# Fitting a helical minibinder to an enterobacterial histidine kinase

A binding site built from helices poses a problem of both shape and chemistry. On this histidine kinase from Enterobacteriaceae, nonpolar side chains lay close to acidic and basic ones. A binder had to cover the greasy surface without leaving charged groups cut off from water and unpaired.

The target sequence, which may be a single domain of the kinase: METNKTVQLDRLETSDMLMNWSHDLRCCSASLWLLLETMVSQEEEREHALITLVVKTLEEVNDKIVDFDTNKL

The starting design, a minibinder of 73 residues: MTKEEFRERLRRYVPEDVASLEEILRAMREALAEHGGDPEASEEIALGASLAPLARIMGPDDALDLIWENRNS

Here is the predicted structure of the unmutated complex.
């Protein structure tokens, strides 16, 4: 049985998938950071705070993805 | 609370199947206008706004799992 080759290919495919997810997440959070830089008015303060929480959440998820790829694959 | 009850609560604020960042931001603004005086709701709105882009990137089940883990620490 050549199960070891199948497992190695699955790990490589999983790592590639995780890194693509991480790339897309960083692009999304970067776009939101640019949006936040434009939100300077007092009327936008609540929305600014909420988008900041979204960015932090996406960054935390990205950190988990990167940590999983580094430490568990 | 169950993971499916959590999904349904987040969907009330931000639809999981929205197609663009603009639609996510619009849904977030509407939820903030209705519920923004409640700090617990603000956190759930941010989680819902985070879930939608994650679901597009990695699929809705994996995205929910990661958001659920982030919530439970």
């Amino acid at each position: 049985m050549e199960t070891n080759k199948t497992v190695q290919l699955d790990r490589l495919e999983t790592s590639d998938m995780l890194m693509n997810w991480s790339h897309d997440l960083r692009c999304c959070s970067a776009s939101l950071w640019l949006l936040l830089e434009t939100m300077v008015s007092q009327e936008e303060e609540r929305e600014h705070a909420l988008i900041t929480l979204v960015v932090k959440t996406l960054e935390e998820v990205n950190d988990k993805i990167v940590d999983f790829d580094t430490n568990k694959l | 609370m169950t993971k499916e009850e959590f999904r349904e609560r987040l969907r009330r604020y931000v639809p999981e199947d929205v197609a663009s960042l603009e639609e996510i931001l619009r849904a977030m603004r509407e939820a903030l206008a209705e519920h923004g005086g409640d700090p617990e709701a603000s956190e759930e709105i941010a989680l819902g706004a985070s879930l939608a882009p994650l679901a597009r990137i990695m699929g809705p089940d994996d995205a929910l799992d990661l958001i659920w883990e982030n919530r439970n620490s």

All structures and binding outcomes here were computed, and none rests on a measured affinity. Each variant carried one mutation and was compared with the running best, which at first was the starting design.

## Side chains on helices 4 and 2

The first variant changed E to D at position 69, in binder helix 4, where the glutamate only grazed target K64. The mutation was predicted to diminish binding, and the starting design remained the running best. No reliable pose emerged for the variant. Aspartate keeps the negative charge on a chain one carbon shorter, but there were no trustworthy contacts to show whether reach mattered.

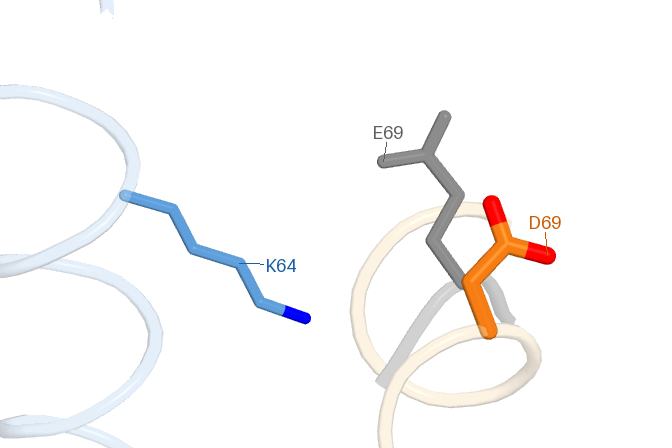
E to D at binder position 69 beside target K64, with the old side chain in gray, the new one in orange and the target residue in blue. Each close-up shows one of several predicted models, with close polar atoms joined by dashes; the text goes by what most predictions agree on, which may be fewer bonds.

In helix 2, binder L25 rested against target L35 and I51. With L to T at position 25, the modelled interaction got much weaker, so leucine stayed. The binder could no longer be placed with confidence. Threonine is shorter, more polar and less favorable in a helix, and it probably made a poor partner for these nonpolar target residues.

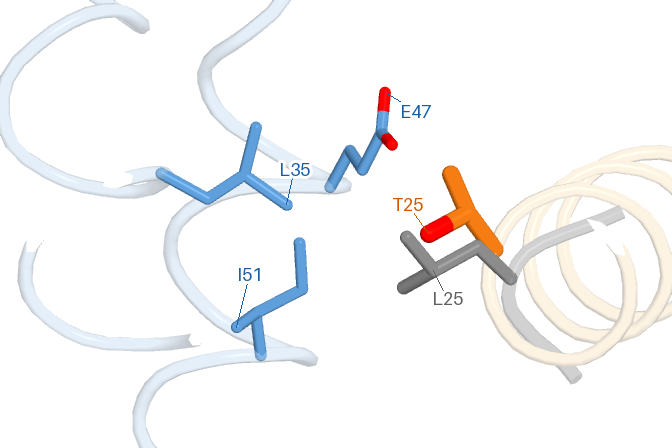
L to T at binder position 25, laid onto the earlier design's pose, with target L35, E47 and I51.

## The edges of the site, along helices 3 and 4

Binder S42, in helix 3, made only glancing contact with target L50. The mutation of S to E at position 42 was predicted to boost binding greatly, and this variant became the running best. The glutamate lay against target R46 and L50 and formed a salt bridge with R46. Elsewhere, binder N70 gained contact with target K64. The likely explanation was a combination of length and charge: glutamate could reach a positive group that serine could not, while its methylene groups covered some of the neighboring leucine.

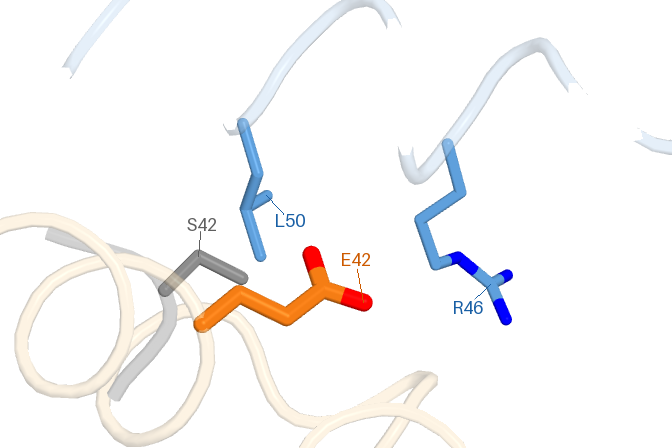
S to E at binder position 42, with target R46 and L50.

With E42 in place, the next mutation was N to H at position 70, in helix 4. The asparagine had hydrogen-bonded to target E60 and leaned on both E60 and K64. The predicted effect was positive, and H70 was carried forward. Histidine kept the hydrogen bond and the packing with E60, and it touched target T57 in place of K64. Binder E42 lost its packing against target R46, though not the salt bridge. The imidazole ring may have helped by offering a broader surface while still serving as a polar partner.

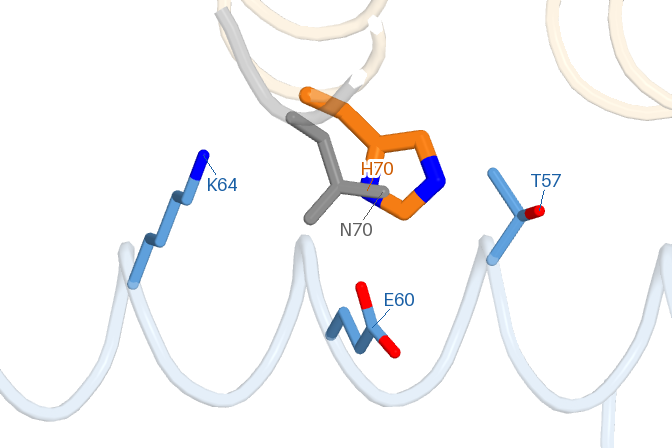
N to H at binder position 70, with target T57, E60 and K64.

Next door, binder E69 still only brushed target K64. Changing E to Y at position 69 made the modelled interaction weaker, and the mutation was dropped. The tyrosine found no lasting contact with the target, although binder L25 picked up one with target L32. A large ring offers little when it has nothing to lie against, and removing a negative charge near the lysine may have carried a cost.

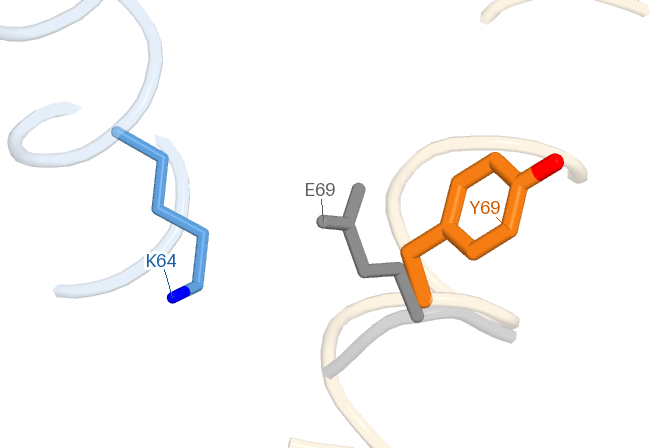
E to Y at binder position 69, with target K64.

## The faces of helices 2 and 3

Binder S50 sat in the middle of helix 3, against target T57. For S to A at position 50, the predicted effect was strongly negative, and serine was retained. Alanine still touched T57, so the contacts did not explain the loss. Since the two side chains differ only by a hydroxyl, that group may have had a role, although no hydrogen bond from it to the target was identified.

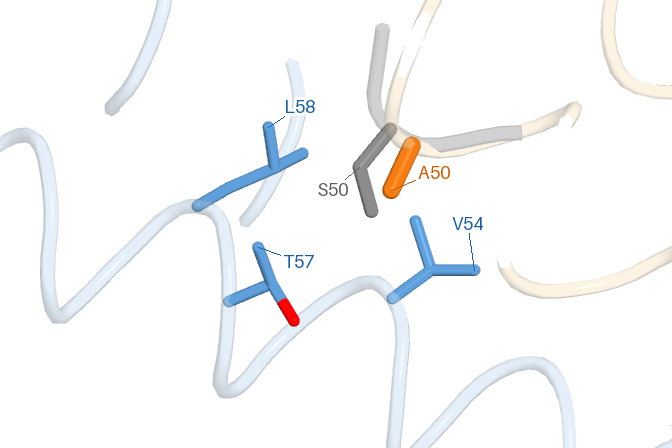
S to A at binder position 50, with target V54, T57 and L58.

On helix 2, binder R29 lay along target E47 and formed a salt bridge with it. The mutation of R to S at position 29 was predicted to diminish binding sharply and was not kept. The resulting complex was too uncertain to interpret. Serine has neither the charge nor the length of arginine, and it plausibly left the target glutamate without a partner within reach.

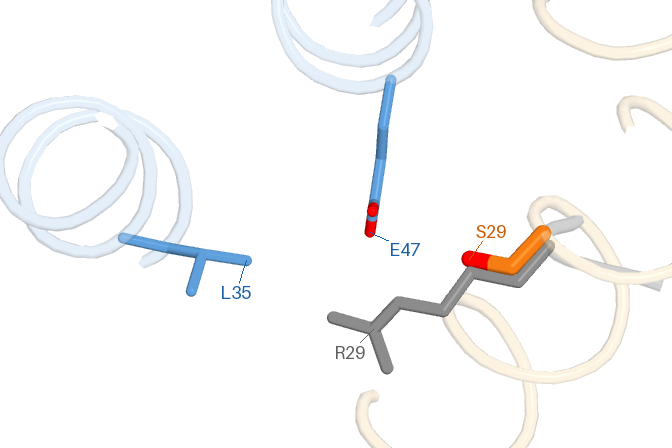
R to S at binder position 29, superimposed on the earlier design's pose, with target L35 and E47.

Another variant changed L to W at position 54, in helix 3, where the leucine nestled among target L25, L58 and V61. The modelled interaction became far weaker, leaving the running best unchanged. No dependable binding arrangement was found. Tryptophan is also hydrophobic, but its rigid double ring was probably too bulky for a space that leucine already filled.

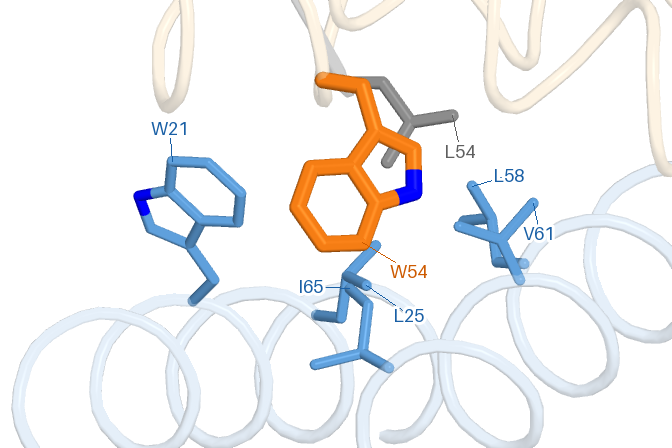
L to W at binder position 54, laid onto the earlier design's pose, with target W21, L25, L58, V61 and I65.

Binder L47, on the same helix, scarcely reached target T57. The mutation of L to V at position 47 had a large negative predicted effect and was set aside. Valine made no consistent target contact, and packing was lost elsewhere: binder A46 with target L50, binder L66 with target V61, and binder H70 with target T57. Such scattered losses suggested that the leucine helped hold helices 3 and 4 in position. A residue can support an interface while hardly belonging to it.

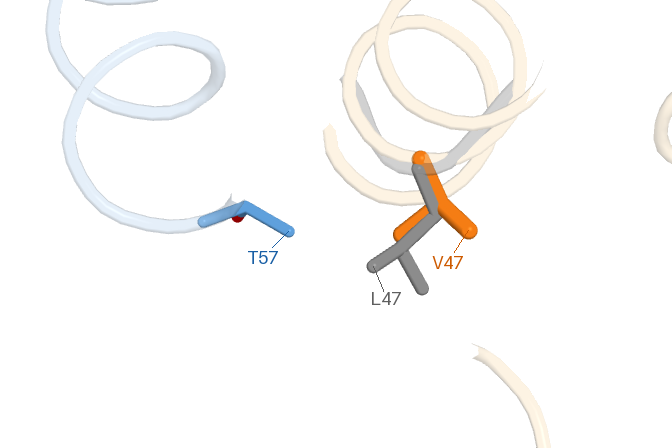
L to V at binder position 47, with target T57.

Back on helix 2, binder L21 pressed against target L32. Changing L to V at position 21 was predicted to diminish binding greatly, so the leucine remained. Valine only skimmed target L32, and binder A46 lost its contact with target L50. Valine is shorter and branches closer to the backbone, so it likely could not span the gap between the two proteins.

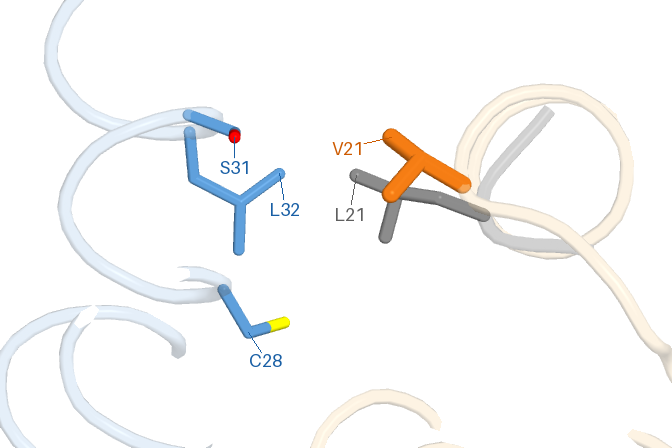
L to V at binder position 21, with target C28, S31 and L32.

Near the end of helix 3, binder I57 covered target W21, D24 and L25. With I to H at position 57, the modelled interaction weakened greatly, and the variant was discarded. Its placement on the target was uncertain. Histidine could in principle pair with the aspartate, but a flat, polar ring was probably a poor substitute for an aliphatic side chain against the tryptophan and leucine.

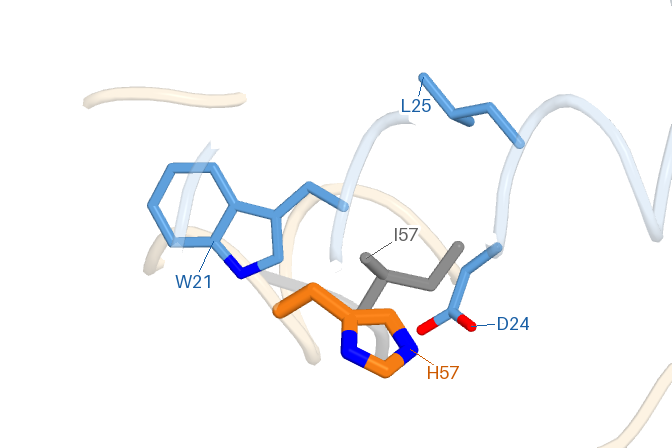
I to H at binder position 57, with target W21, D24 and L25.

The binder serine facing target T57 was then changed again, this time by S to I at position 50. The predicted effect was strongly negative, and the running best stood. No credible pose was available for inspection. One reasonable inference was that isoleucine both removed the hydroxyl and pushed a branched side chain into a place where the helices approached closely.

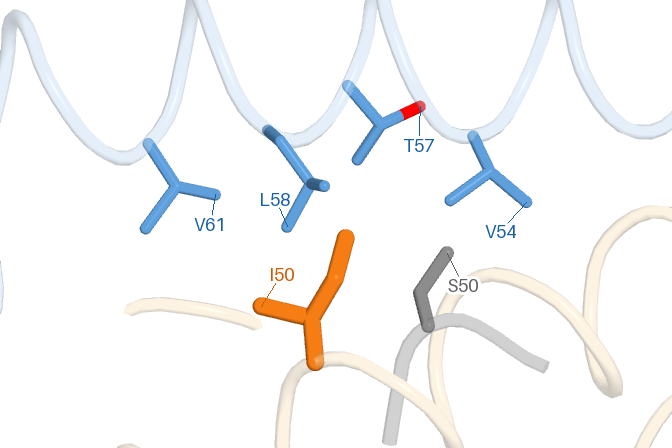
S to I at binder position 50, with target V54, T57, L58 and V61.

One turn along helix 3, binder P53 touched target C28. The mutation of P to I at position 53 was predicted to boost binding, and I53 joined E42 and H70 in the running best. Isoleucine kept the contact with C28 and also reached target L58. Binder L21 gained target C28, binder L25 shifted from target L35 and I51 to target L32, and binder E42 again rested against target R46. The benefit may have come from added nonpolar packing, from replacing a proline that interrupted the helix's backbone hydrogen bonds, or from both.

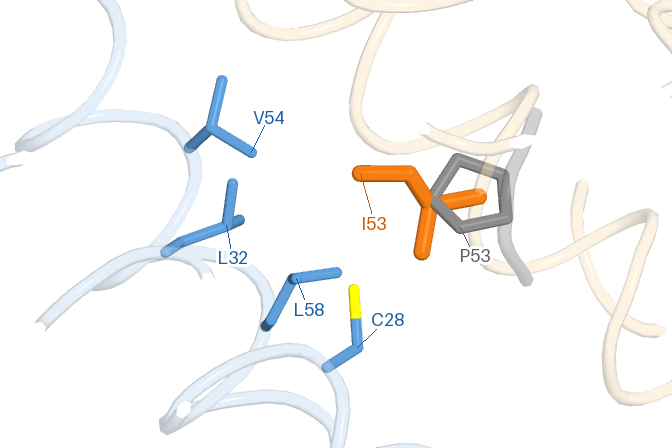
P to I at binder position 53, with target C28, L32, V54 and L58.

On this background came I to V at position 57, shortening the side chain that met target W21, D24 and L25. Predicted binding was essentially unchanged, and isoleucine was kept. Valine touched the same target residues, although binder E42 lost its packing against target R46. Taken with the histidine variant, this suggested that aliphatic character mattered more here than exact length.

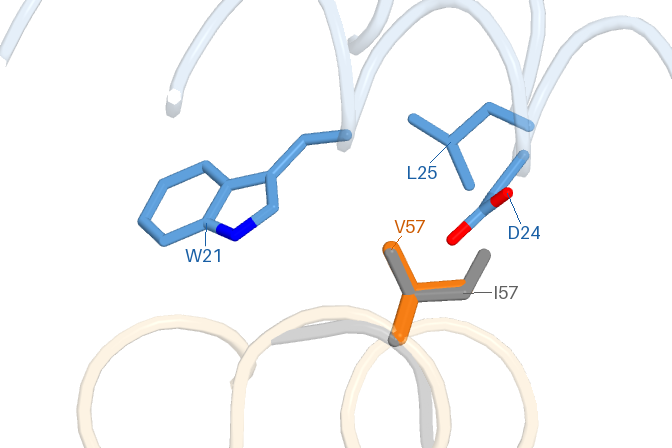
I to V at binder position 57, with target W21, D24 and L25.

The mutation of S to F at position 50 put an aromatic ring where serine had met target T57. The modelled interaction got much weaker, and serine again stayed. Phenylalanine reached target T57, L58 and V61, and binder L25 regained target I51. However, packing disappeared between binder E42 and target R46, binder A46 and target L53, and binder L54 and target L25. The ring apparently made its own contacts at the expense of others along helix 3. Bulk alone could not account for every result at this position, since alanine also fared badly, but all three replacements lacked the serine hydroxyl.

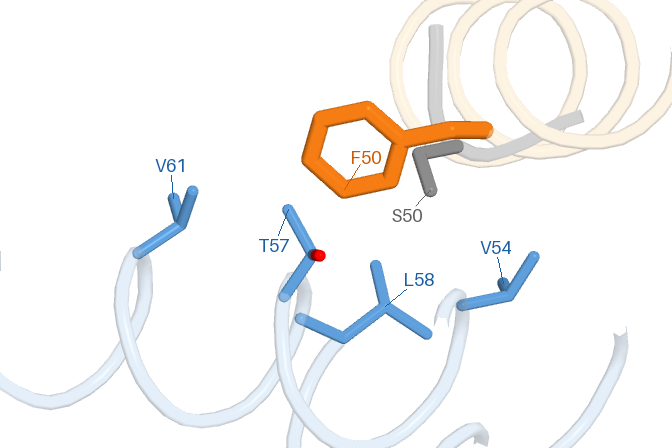
S to F at binder position 50, with target V54, T57, L58 and V61.

## Opposite target E47 and K64

Binder R29 still lay against target E47 in a salt bridge when a variant introduced R to H at position 29. The predicted effect was about neutral, so arginine remained. Histidine stayed in contact with E47 and formed a hydrogen bond to it. Binder M28 moved from target I51 to V54, and binder S73, at the chain's end, lost a hydrogen bond to target K64. Set beside the serine variant, this suggested that the position needed a polar side chain able to reach E47, with or without a salt bridge.

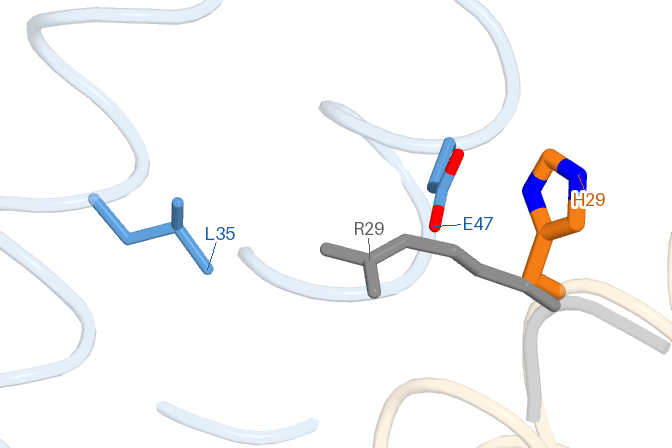
R to H at binder position 29, with target L35 and E47.

The mutation of E to D at position 69 was then repeated on the running best, where the glutamate still had only marginal contact with target K64. This time the modelled interaction held about steady, and E69 was retained. Aspartate grazed K64 much as glutamate had. The same mutation had been unfavorable in the starting design, and the local contacts did not explain the difference. Perhaps the mutations acquired in between made the interface more tolerant of a change at its edge.

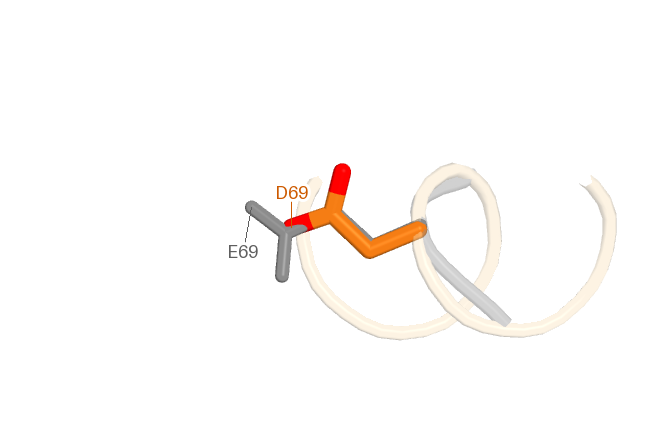
E to D at binder position 69, with no target residue near enough to be drawn.

## The interface as a whole

The best design overall carried S to E at position 42, N to H at position 70 and P to I at position 53. It was predicted to bind far better than the starting design, and its interface was modelled with confidence.

Its sequence: MTKEEFRERLRRYVPEDVASLEEILRAMREALAEHGGDPEAEEEIALGASLAILARIMGPDDALDLIWEHRNS

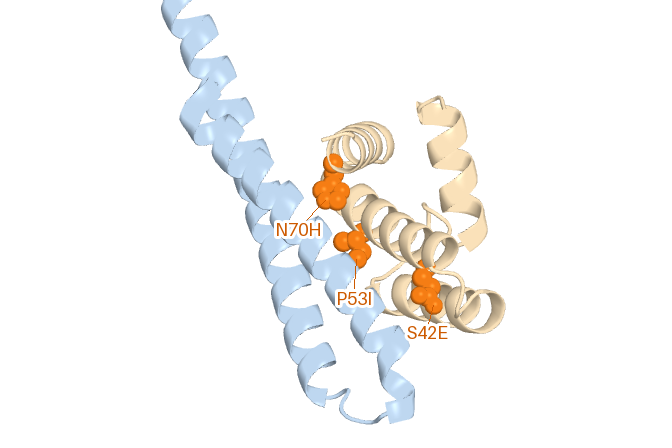
The whole final complex, with the target in pale blue, the binder in pale orange and the side chains that differ from the start as orange spheres.

The predictions favored a binder that met this target's nonpolar surface with aliphatic side chains of the right size. On helix 2, that meant leucine at position 21, against target C28 and L32, and at position 25, against target L32. On helix 3, it meant isoleucine at 53 against target C28 and L58, leucine at 54 among target L25, L58 and V61, and isoleucine or valine at 57 beside target W21. Binder M28, L32, I45, A46, M58 and L66 extended this surface but were never varied, while binder L47 seemed to support it indirectly.

Around that core, the predictions favored polar side chains long enough to engage the target's charges: glutamate at binder position 42 for target R46, arginine or histidine at 29 for target E47, and histidine at 70 for target E60. Serine was preferred at binder position 50, opposite target T57, and neither replacement at 69 improved on glutamate. The binder changes that the predictions disfavored most were shortening the leucines at 21, 25 or 47, cutting position 29 back to serine, placing tryptophan at 54 or histidine at 57, and exchanging S50 for a nonpolar residue, whether small or large.